Q: The target is a glutaredoxin-like protein: MSNHVTLYTTTWCPFCQRLTKALDRTNTPYTNIDVEQDLDAAAWVESVNDGNRVVPTVKYSDGTHATNPPASEVRRKLEELSS

The starting design is a 94-residue minibinder: GKSSLRVVLITVDLSKLKVSKARRKALRNEIAKAFEKHGFRVTVGADDAQDELIFFVPARSFTQHPSDEEIKKIIADLIKAVVPKADVTIEIQQ

Predicted structure:
């Protein structure tokens, strides 16, 4: 089971909900981590966002990341990582 | 207990200021740092497609159980120090 896409979110952020809803609609596989429940995850999110806990943030299996990317960018990156 | 976590939702509307995307990101970071310097733990909602900045602050960041009006004033003053002309909406959710 390949896990190329990890989303860092909160349950009450509408931008997070918009991204997960769009990915779910296209059956795009991802792992979701709630940054309010995982301090190590929150620290990583802060480290890549100038010290701010910014959601949603996406981490890819090749070590790259994106802050609030559109679902189409996530799908394109997944296709690249899966080839 | 704190099973009913109160969250302060803060919307900073920049539409009247005609700021660039780069300036919007800089303002977001400045406001977040102002909250953190005041002792508030803040989560930032990223929305690069909107002229609004979104912040979430747990109400427990306030140490003396201030009224909703005191919470709103503290937050408004912090934001006004960074971007005095922006329209700010502050909602305290139960």
């Amino acid at each position: 089971m390949s896990n190329h896409v990890t989303l860092y979110t909160t349950t009450w952020c509408p931008f997070c909900q918009r991204l997960t809803k769009a990915l779910d609609r296209t059956n795009t596989p991802y792992t979701n981590i709630d940054v309010e429940q995982d301090l190590d995850a929150a620290a990583w999110v802060e480290s890549v966002n100038d010290g701010n806990r910014v959601v949603p943030t996406v981490k890819y299996s090749d070590g790259t990341h994106a802050t609030n990317p559109p679902a189409s960018e996530v799908r394109r990156k997944l296709e690249e990582l899966s080839s | 207990g704190k099973s009913s976590l109160r969250v302060v939702l803060i919307t900073v509307d920049l539409s009247k200021l005609k700021v660039s995307k780069a300036r919007r990101k800089a303002l977001r970071n400045e406001i977040a740092k102002a909250f953190e310097k005041h002792g508030f733990r803040v989560t930032v909602g990223a929305d690069d497609a909107q002229d609004e900045l979104i912040f979430f602050v747990p109400a427990r960041s306030f140490t003396q159980h201030p009224s909703d009006e005191e919470i709103k004033k503290i937050i408004a003053d912090l934001i006004k120090a960074v971007v005095p002309k922006a329209d700010v909406t502050i909602e305290i959710q139960q």

How does it sit?

A: Binder Val44 and Ala46 pair their backbone with target Arg53 and Val55. Alongside, binder Thr43 hydrogen-bonds to target Glu36, and binder Asn29 to target Asn52. Binder Phe56 covers target Trp12 and Cys13, while Ile54 meets target Phe15. All structures here, and all effects on binding, are computed predictions rather than measurements.

Q: What does Thr43Ile do in the first round?

A: Predicted binding holds level. Isoleucine gives up the hydrogen bond to target Glu36 and contact with Arg53, but reaches Trp12, so the effects may cancel. The starting design remains the template, the best design so far.

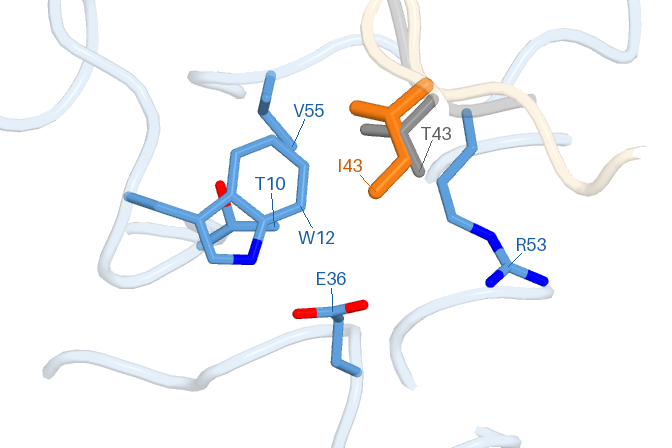
Thr43Ile, with the old side chain gray, the new one orange, and target residues including Trp12, Glu36 and Val55 blue. Dashes in these pictures mark polar contacts in a single prediction; the description keeps to bonds found in a majority of the models.

Q: And Lys33Gln with Glu36Asp, in the binder's first helix?

A: The score is about the same, and neither is kept. Position 33 has no steady target contact either way, and shortening binder Glu36 removes only a glancing touch on target Gly51 and Asn52.

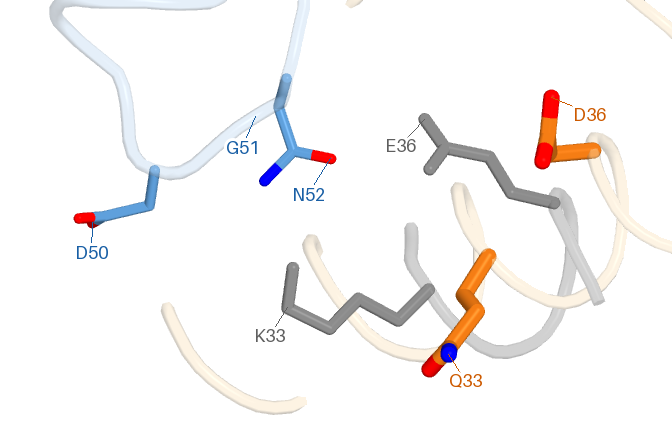
Glu36Asp and Lys33Gln with target Asp50, Gly51 and Asn52.

Q: What about Arg41Glu with Ala49Glu?

A: The pair gives a predicted gain and enters the template. Binder Arg41 puts a positive charge beside target Arg53, and glutamate turns that repulsion into a salt bridge. Binder Arg60 also gains a bridge to target Glu36, though it nears Arg53. Position 49 makes no lasting contact, so the charge reversal is the likelier cause, but it is not tested alone.

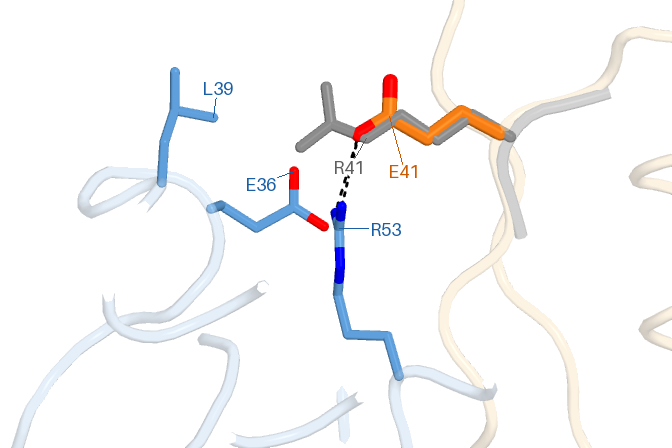
Arg41Glu with target Glu36 and Arg53.

Q: How does Ala46Gln fare?

A: Predicted binding is weaker, so alanine stays. This loop residue keeps its backbone hydrogen bond to target Asn68, but loses its packing there and its backbone pairing with Val55. New contacts elsewhere do not compensate. A longer side chain probably keeps the backbones apart.

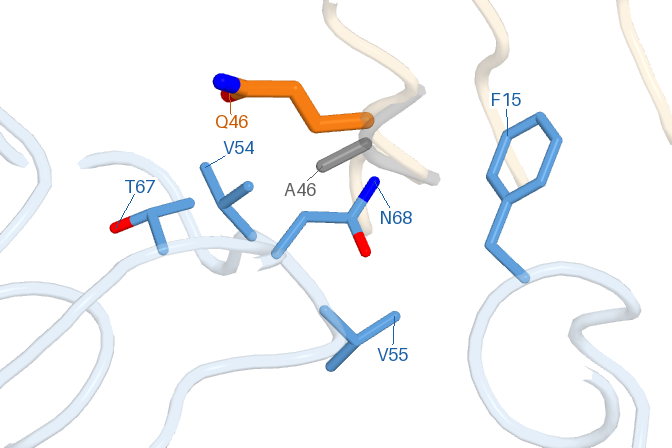
Ala46Gln with target Val55, Thr67 and Asn68.

Q: What comes of Glu36Lys with Phe56Trp?

A: This is a better predicted binder, and the new template. Binder Lys36 hydrogen-bonds to target Asn52 and the Gly51 backbone, which glutamate only grazes. On the third strand, tryptophan's larger ring adds target Pro14 to Trp12 and Cys13. Either substitution could be responsible. The gain comes although binder Asp47 lets go of target Phe15 and Arg18, and Ala46 loses its hydrogen bond to target Asn68.

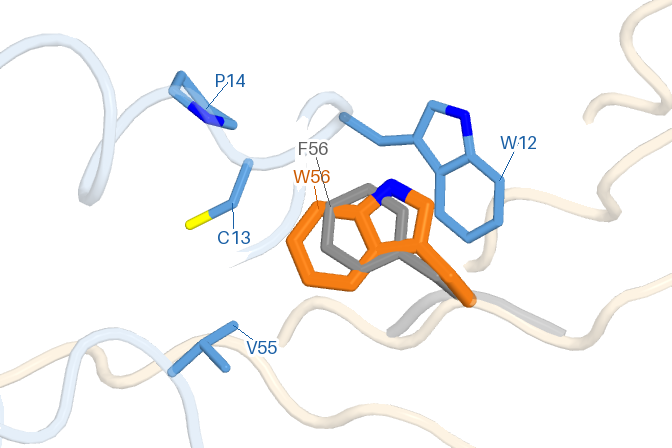
Phe56Trp with target Trp12, Cys13 and Pro14.

Q: And Lys2Ser with Glu49Asp?

A: The prediction hardly moves, and the template stands. Neither loop position holds on to the target before or after.

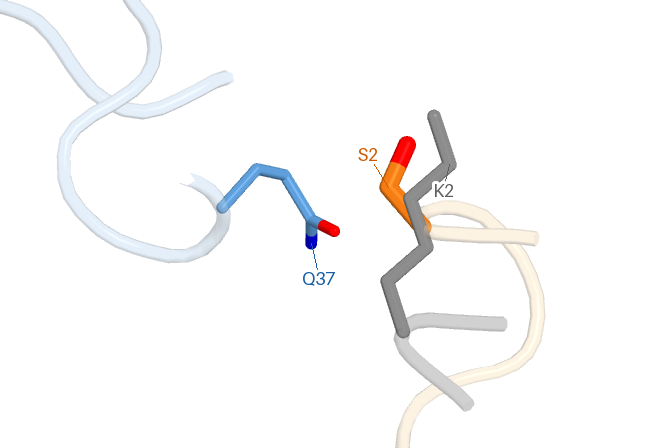
Lys2Ser with target Gln37.

Q: What happens with Val42Gln and Gln50Val?

A: There is a large predicted loss, and both are dropped. Position 42 only skims the target in either form, while Val50 loses glutamine's contact with target Phe15. Binder Lys36 also loses its bond to target Asn52, though Asp47 regains its contacts. These mixed shifts do not readily explain so large a drop.

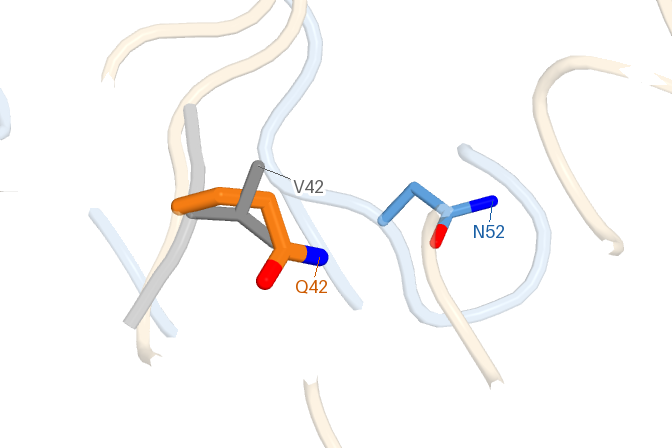
Val42Gln with target Asn52.

Q: What about Lys2Gln with Val44Glu?

A: The pair is predicted to diminish binding and is set aside. Position 2 remains out of contact. Binder Glu44 keeps the backbone pairing but lies against target Asn52 instead of Val54, so a lost hydrophobic contact is a plausible cause.

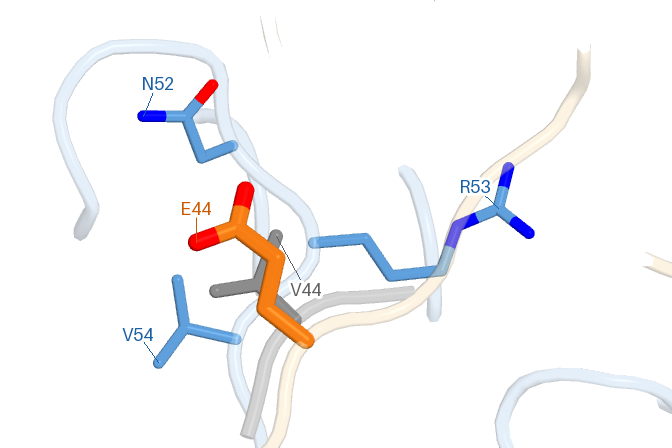
Val44Glu with target Asn52, Arg53 and Val54.

Q: How do Glu41Asp and Thr43Trp do?

A: The variant is inferior by the score, leaving the template unchanged. Binder Asp41 still bridges to target Arg53 but no longer rests against it. Tryptophan reaches target Thr10, Val35 and Ala42 while giving up the hydrogen bond to Glu36, and binder Lys36 loses its bond to target Asn52. Touching more residues need not mean fitting better.

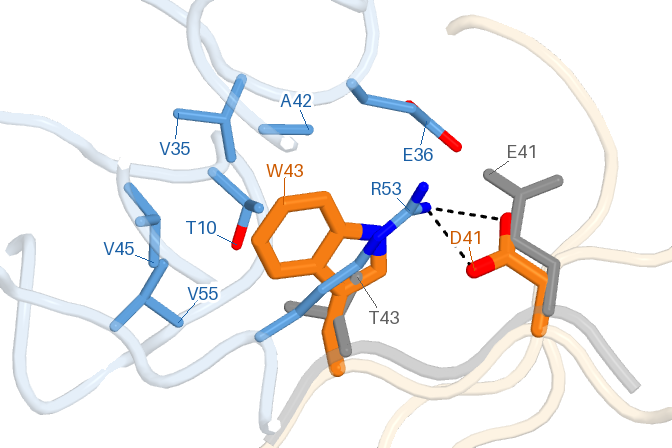
Thr43Trp and Glu41Asp with target Thr10, Val35, Glu36, Ala42 and Arg53.

Q: And Glu41Lys with Asp48Glu?

A: That makes a poorer predicted binder, so neither carries forward. Lysine forfeits the salt bridge to target Arg53, and binder Arg60 loses its bridge to target Glu36. Position 48 sheds only a faint contact with target Asn68. This fits a preference for negative charge at binder position 41.

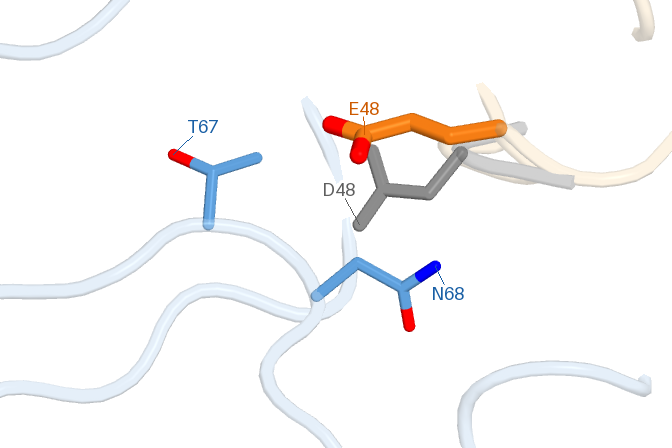
Asp48Glu with target Thr67 and Asn68.

Q: What does a round with Lys36Arg and Trp56Tyr give?

A: It roughly ties by the score, so the template stays. Arginine keeps the bond to target Asn52 but not Gly51, and tyrosine covers only target Trp12. New hydrogen bonds elsewhere, to target Arg53 and Asn68, may make up the difference.

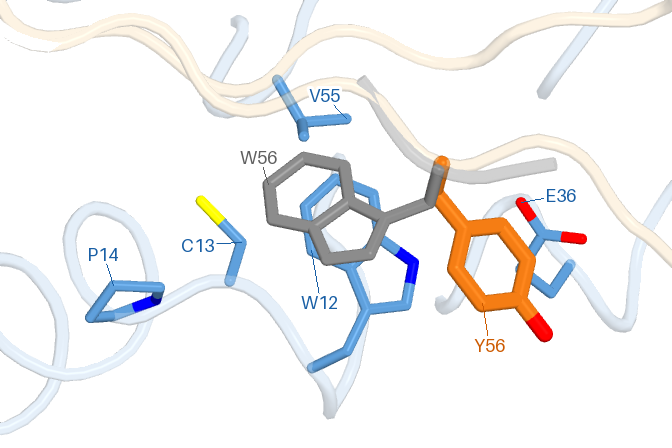
Trp56Tyr with target Trp12, Cys13 and Pro14.

Q: What about Val7Ile with Arg28Lys?

A: Predicted binding weakens, and both are discarded. Binder position 7, on the first strand, meets target Trp12 with either side chain, and Lys28 loses only arginine's slight touch on target Val54. The contacts offer no clear explanation.

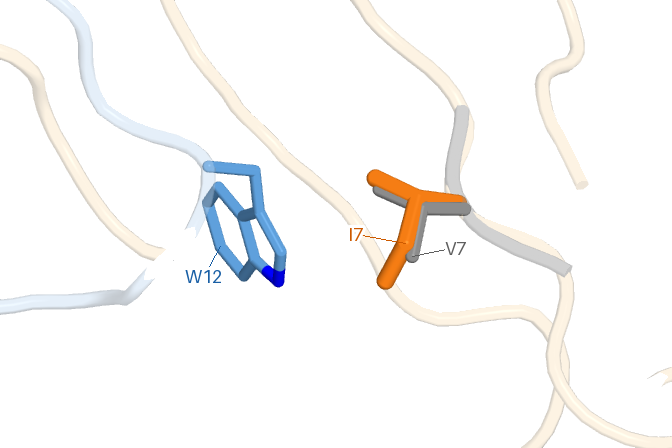
Val7Ile with target Trp12.

Q: And Asp47Ser?

A: This substitution is predicted to boost binding and joins the template. Aspartate has no steady partner at this stage, whereas serine settles against target Phe15. Binder Thr43 also reaches target Trp12, and Ala46 recovers its hydrogen bond to target Asn68. A small, neutral residue probably sits more easily beside the aromatic ring.

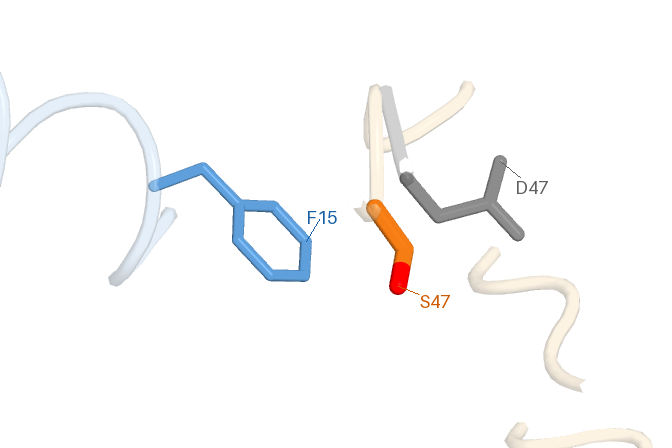
Asp47Ser with target Phe15.

Q: What follows from Thr43Glu with Arg60His?

A: Predicted binding is far weaker, and the template is retained. The variant cannot be placed reliably on the target, so its contacts are unknown. Both original residues bond to target Glu36. Putting a negative charge beside that glutamate while removing its arginine partner could be the cause.

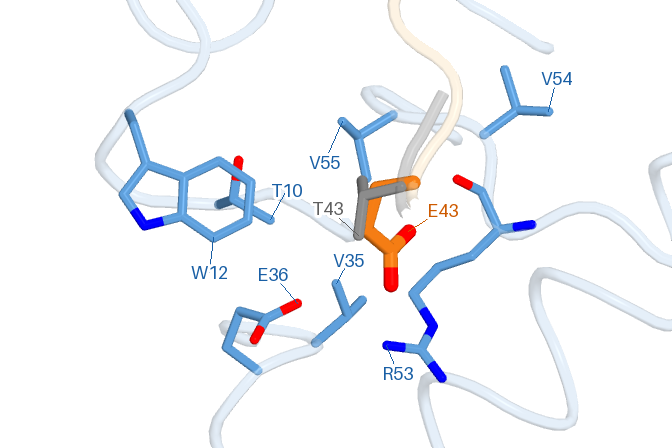
Thr43Glu, laid onto the earlier design's pose, with target Trp12, Glu36 and Arg53.

Q: How about Asn29His with Lys36Asn?

A: The result is a predicted loss, and neither is adopted. Binder His29 keeps the hydrogen bond to target Asn52 and adds contact with Asp50. Binder Asn36, however, loses lysine's bonds to target Gly51 and Asn52, perhaps because it is too short.

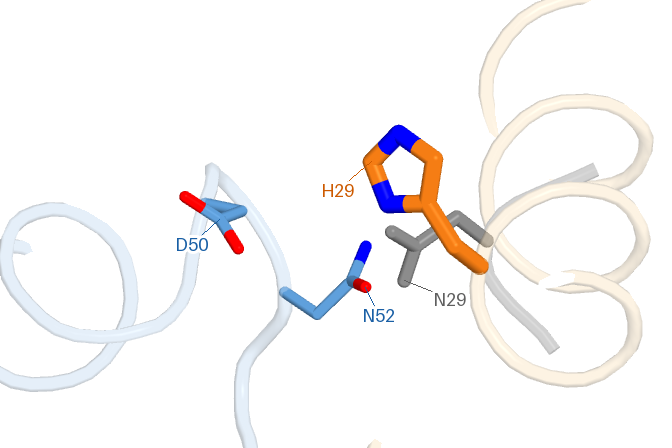
Asn29His with target Asp50 and Asn52.

Q: And Val44Tyr with Ala46Leu?

A: This is a far poorer predicted binder and is not kept. Tyrosine touches target Val54 and hydrogen-bonds to Asn52, but its backbone no longer pairs with Arg53 and Val55. Leucine loses all of alanine's steady contacts. Bulk at one or both positions seems to pry the backbones apart.

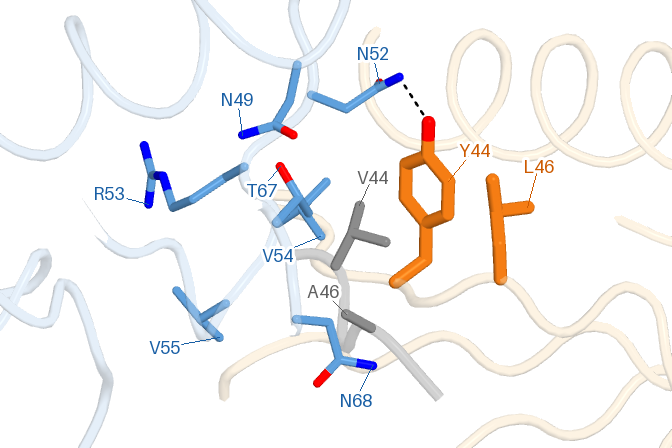
Val44Tyr and Ala46Leu with target Asn52, Arg53, Val54, Val55 and Asn68.

Q: What do Thr43Ile and Val44Ile do together?

A: Predicted binding is stronger, and both enter the template. Binder Ile43 trades the hydrogen bond to target Glu36 for packing against it and Thr10, while keeping Trp12, Arg53 and Val55. Binder Ile44 preserves the backbone pairing and the contact with target Val54, and adds Asn52. Isoleucine, branched near the backbone, suits a strand. Thr43Ile alone is neutral in the starting design, so the gain may come from Ile44, the combination or the changed surroundings.

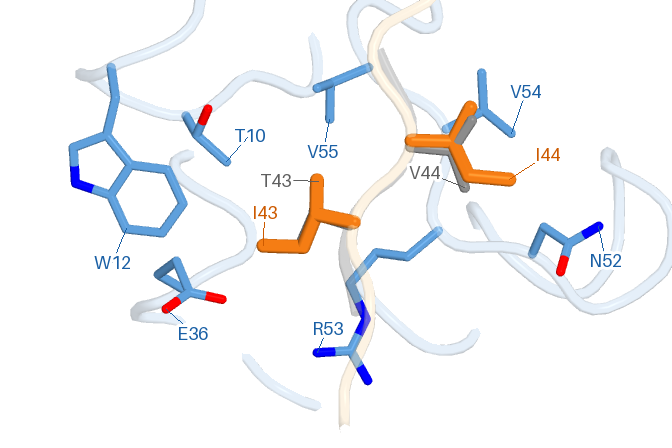
Thr43Ile and Val44Ile with target Thr10, Trp12, Glu36 and Asn52 through Val55.

Q: Which design is best overall?

A: The one carrying Glu36Lys, Arg41Glu, Thr43Ile, Val44Ile, Asp47Ser, Ala49Glu and Phe56Trp. It is far superior to the start by the score, with a confidently predicted interface.

Its sequence is: GKSSLRVVLITVDLSKLKVSKARRKALRNEIAKAFKKHGFEVIIGASDEQDELIFWVPARSFTQHPSDEEIKKIIADLIKAVVPKADVTIEIQQ

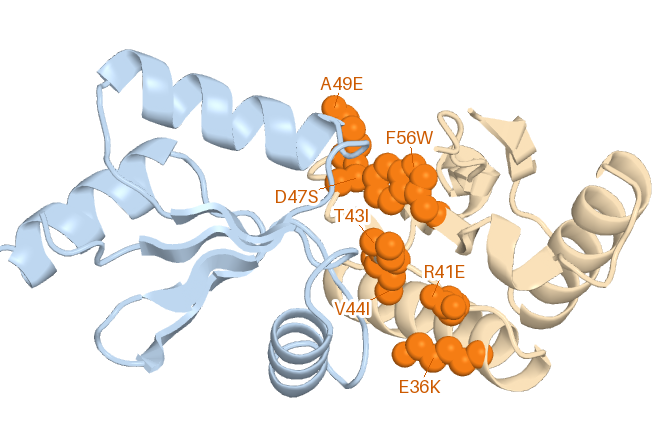
The whole final complex, with the target pale blue, the binder pale orange, and side chains that differ from the start as orange spheres.

Q: What does this target want from a binder?

A: The predictions favor close backbone pairing with target Arg53 and Val55, carried by a branched hydrophobic residue at binder position 44 and a small alanine at 46, with isoleucine alongside at 43. The target patch from Trp12 to Phe15 suits an aromatic ring at binder position 56, hydrophobic Val7 and Ile54, and a small, neutral residue at 47.

Around that core, they favor glutamate at binder position 41 facing target Arg53, arginine at 60 facing target Glu36, and a long hydrogen-bond donor at 36 that joins Asn29 in holding target Asn52.

They argue against bulk at binder position 46. Judging only from paired substitutions, they also disfavor glutamate or a large ring at 43 or 44, positive charge at 41, and Val42Gln combined with Gln50Val.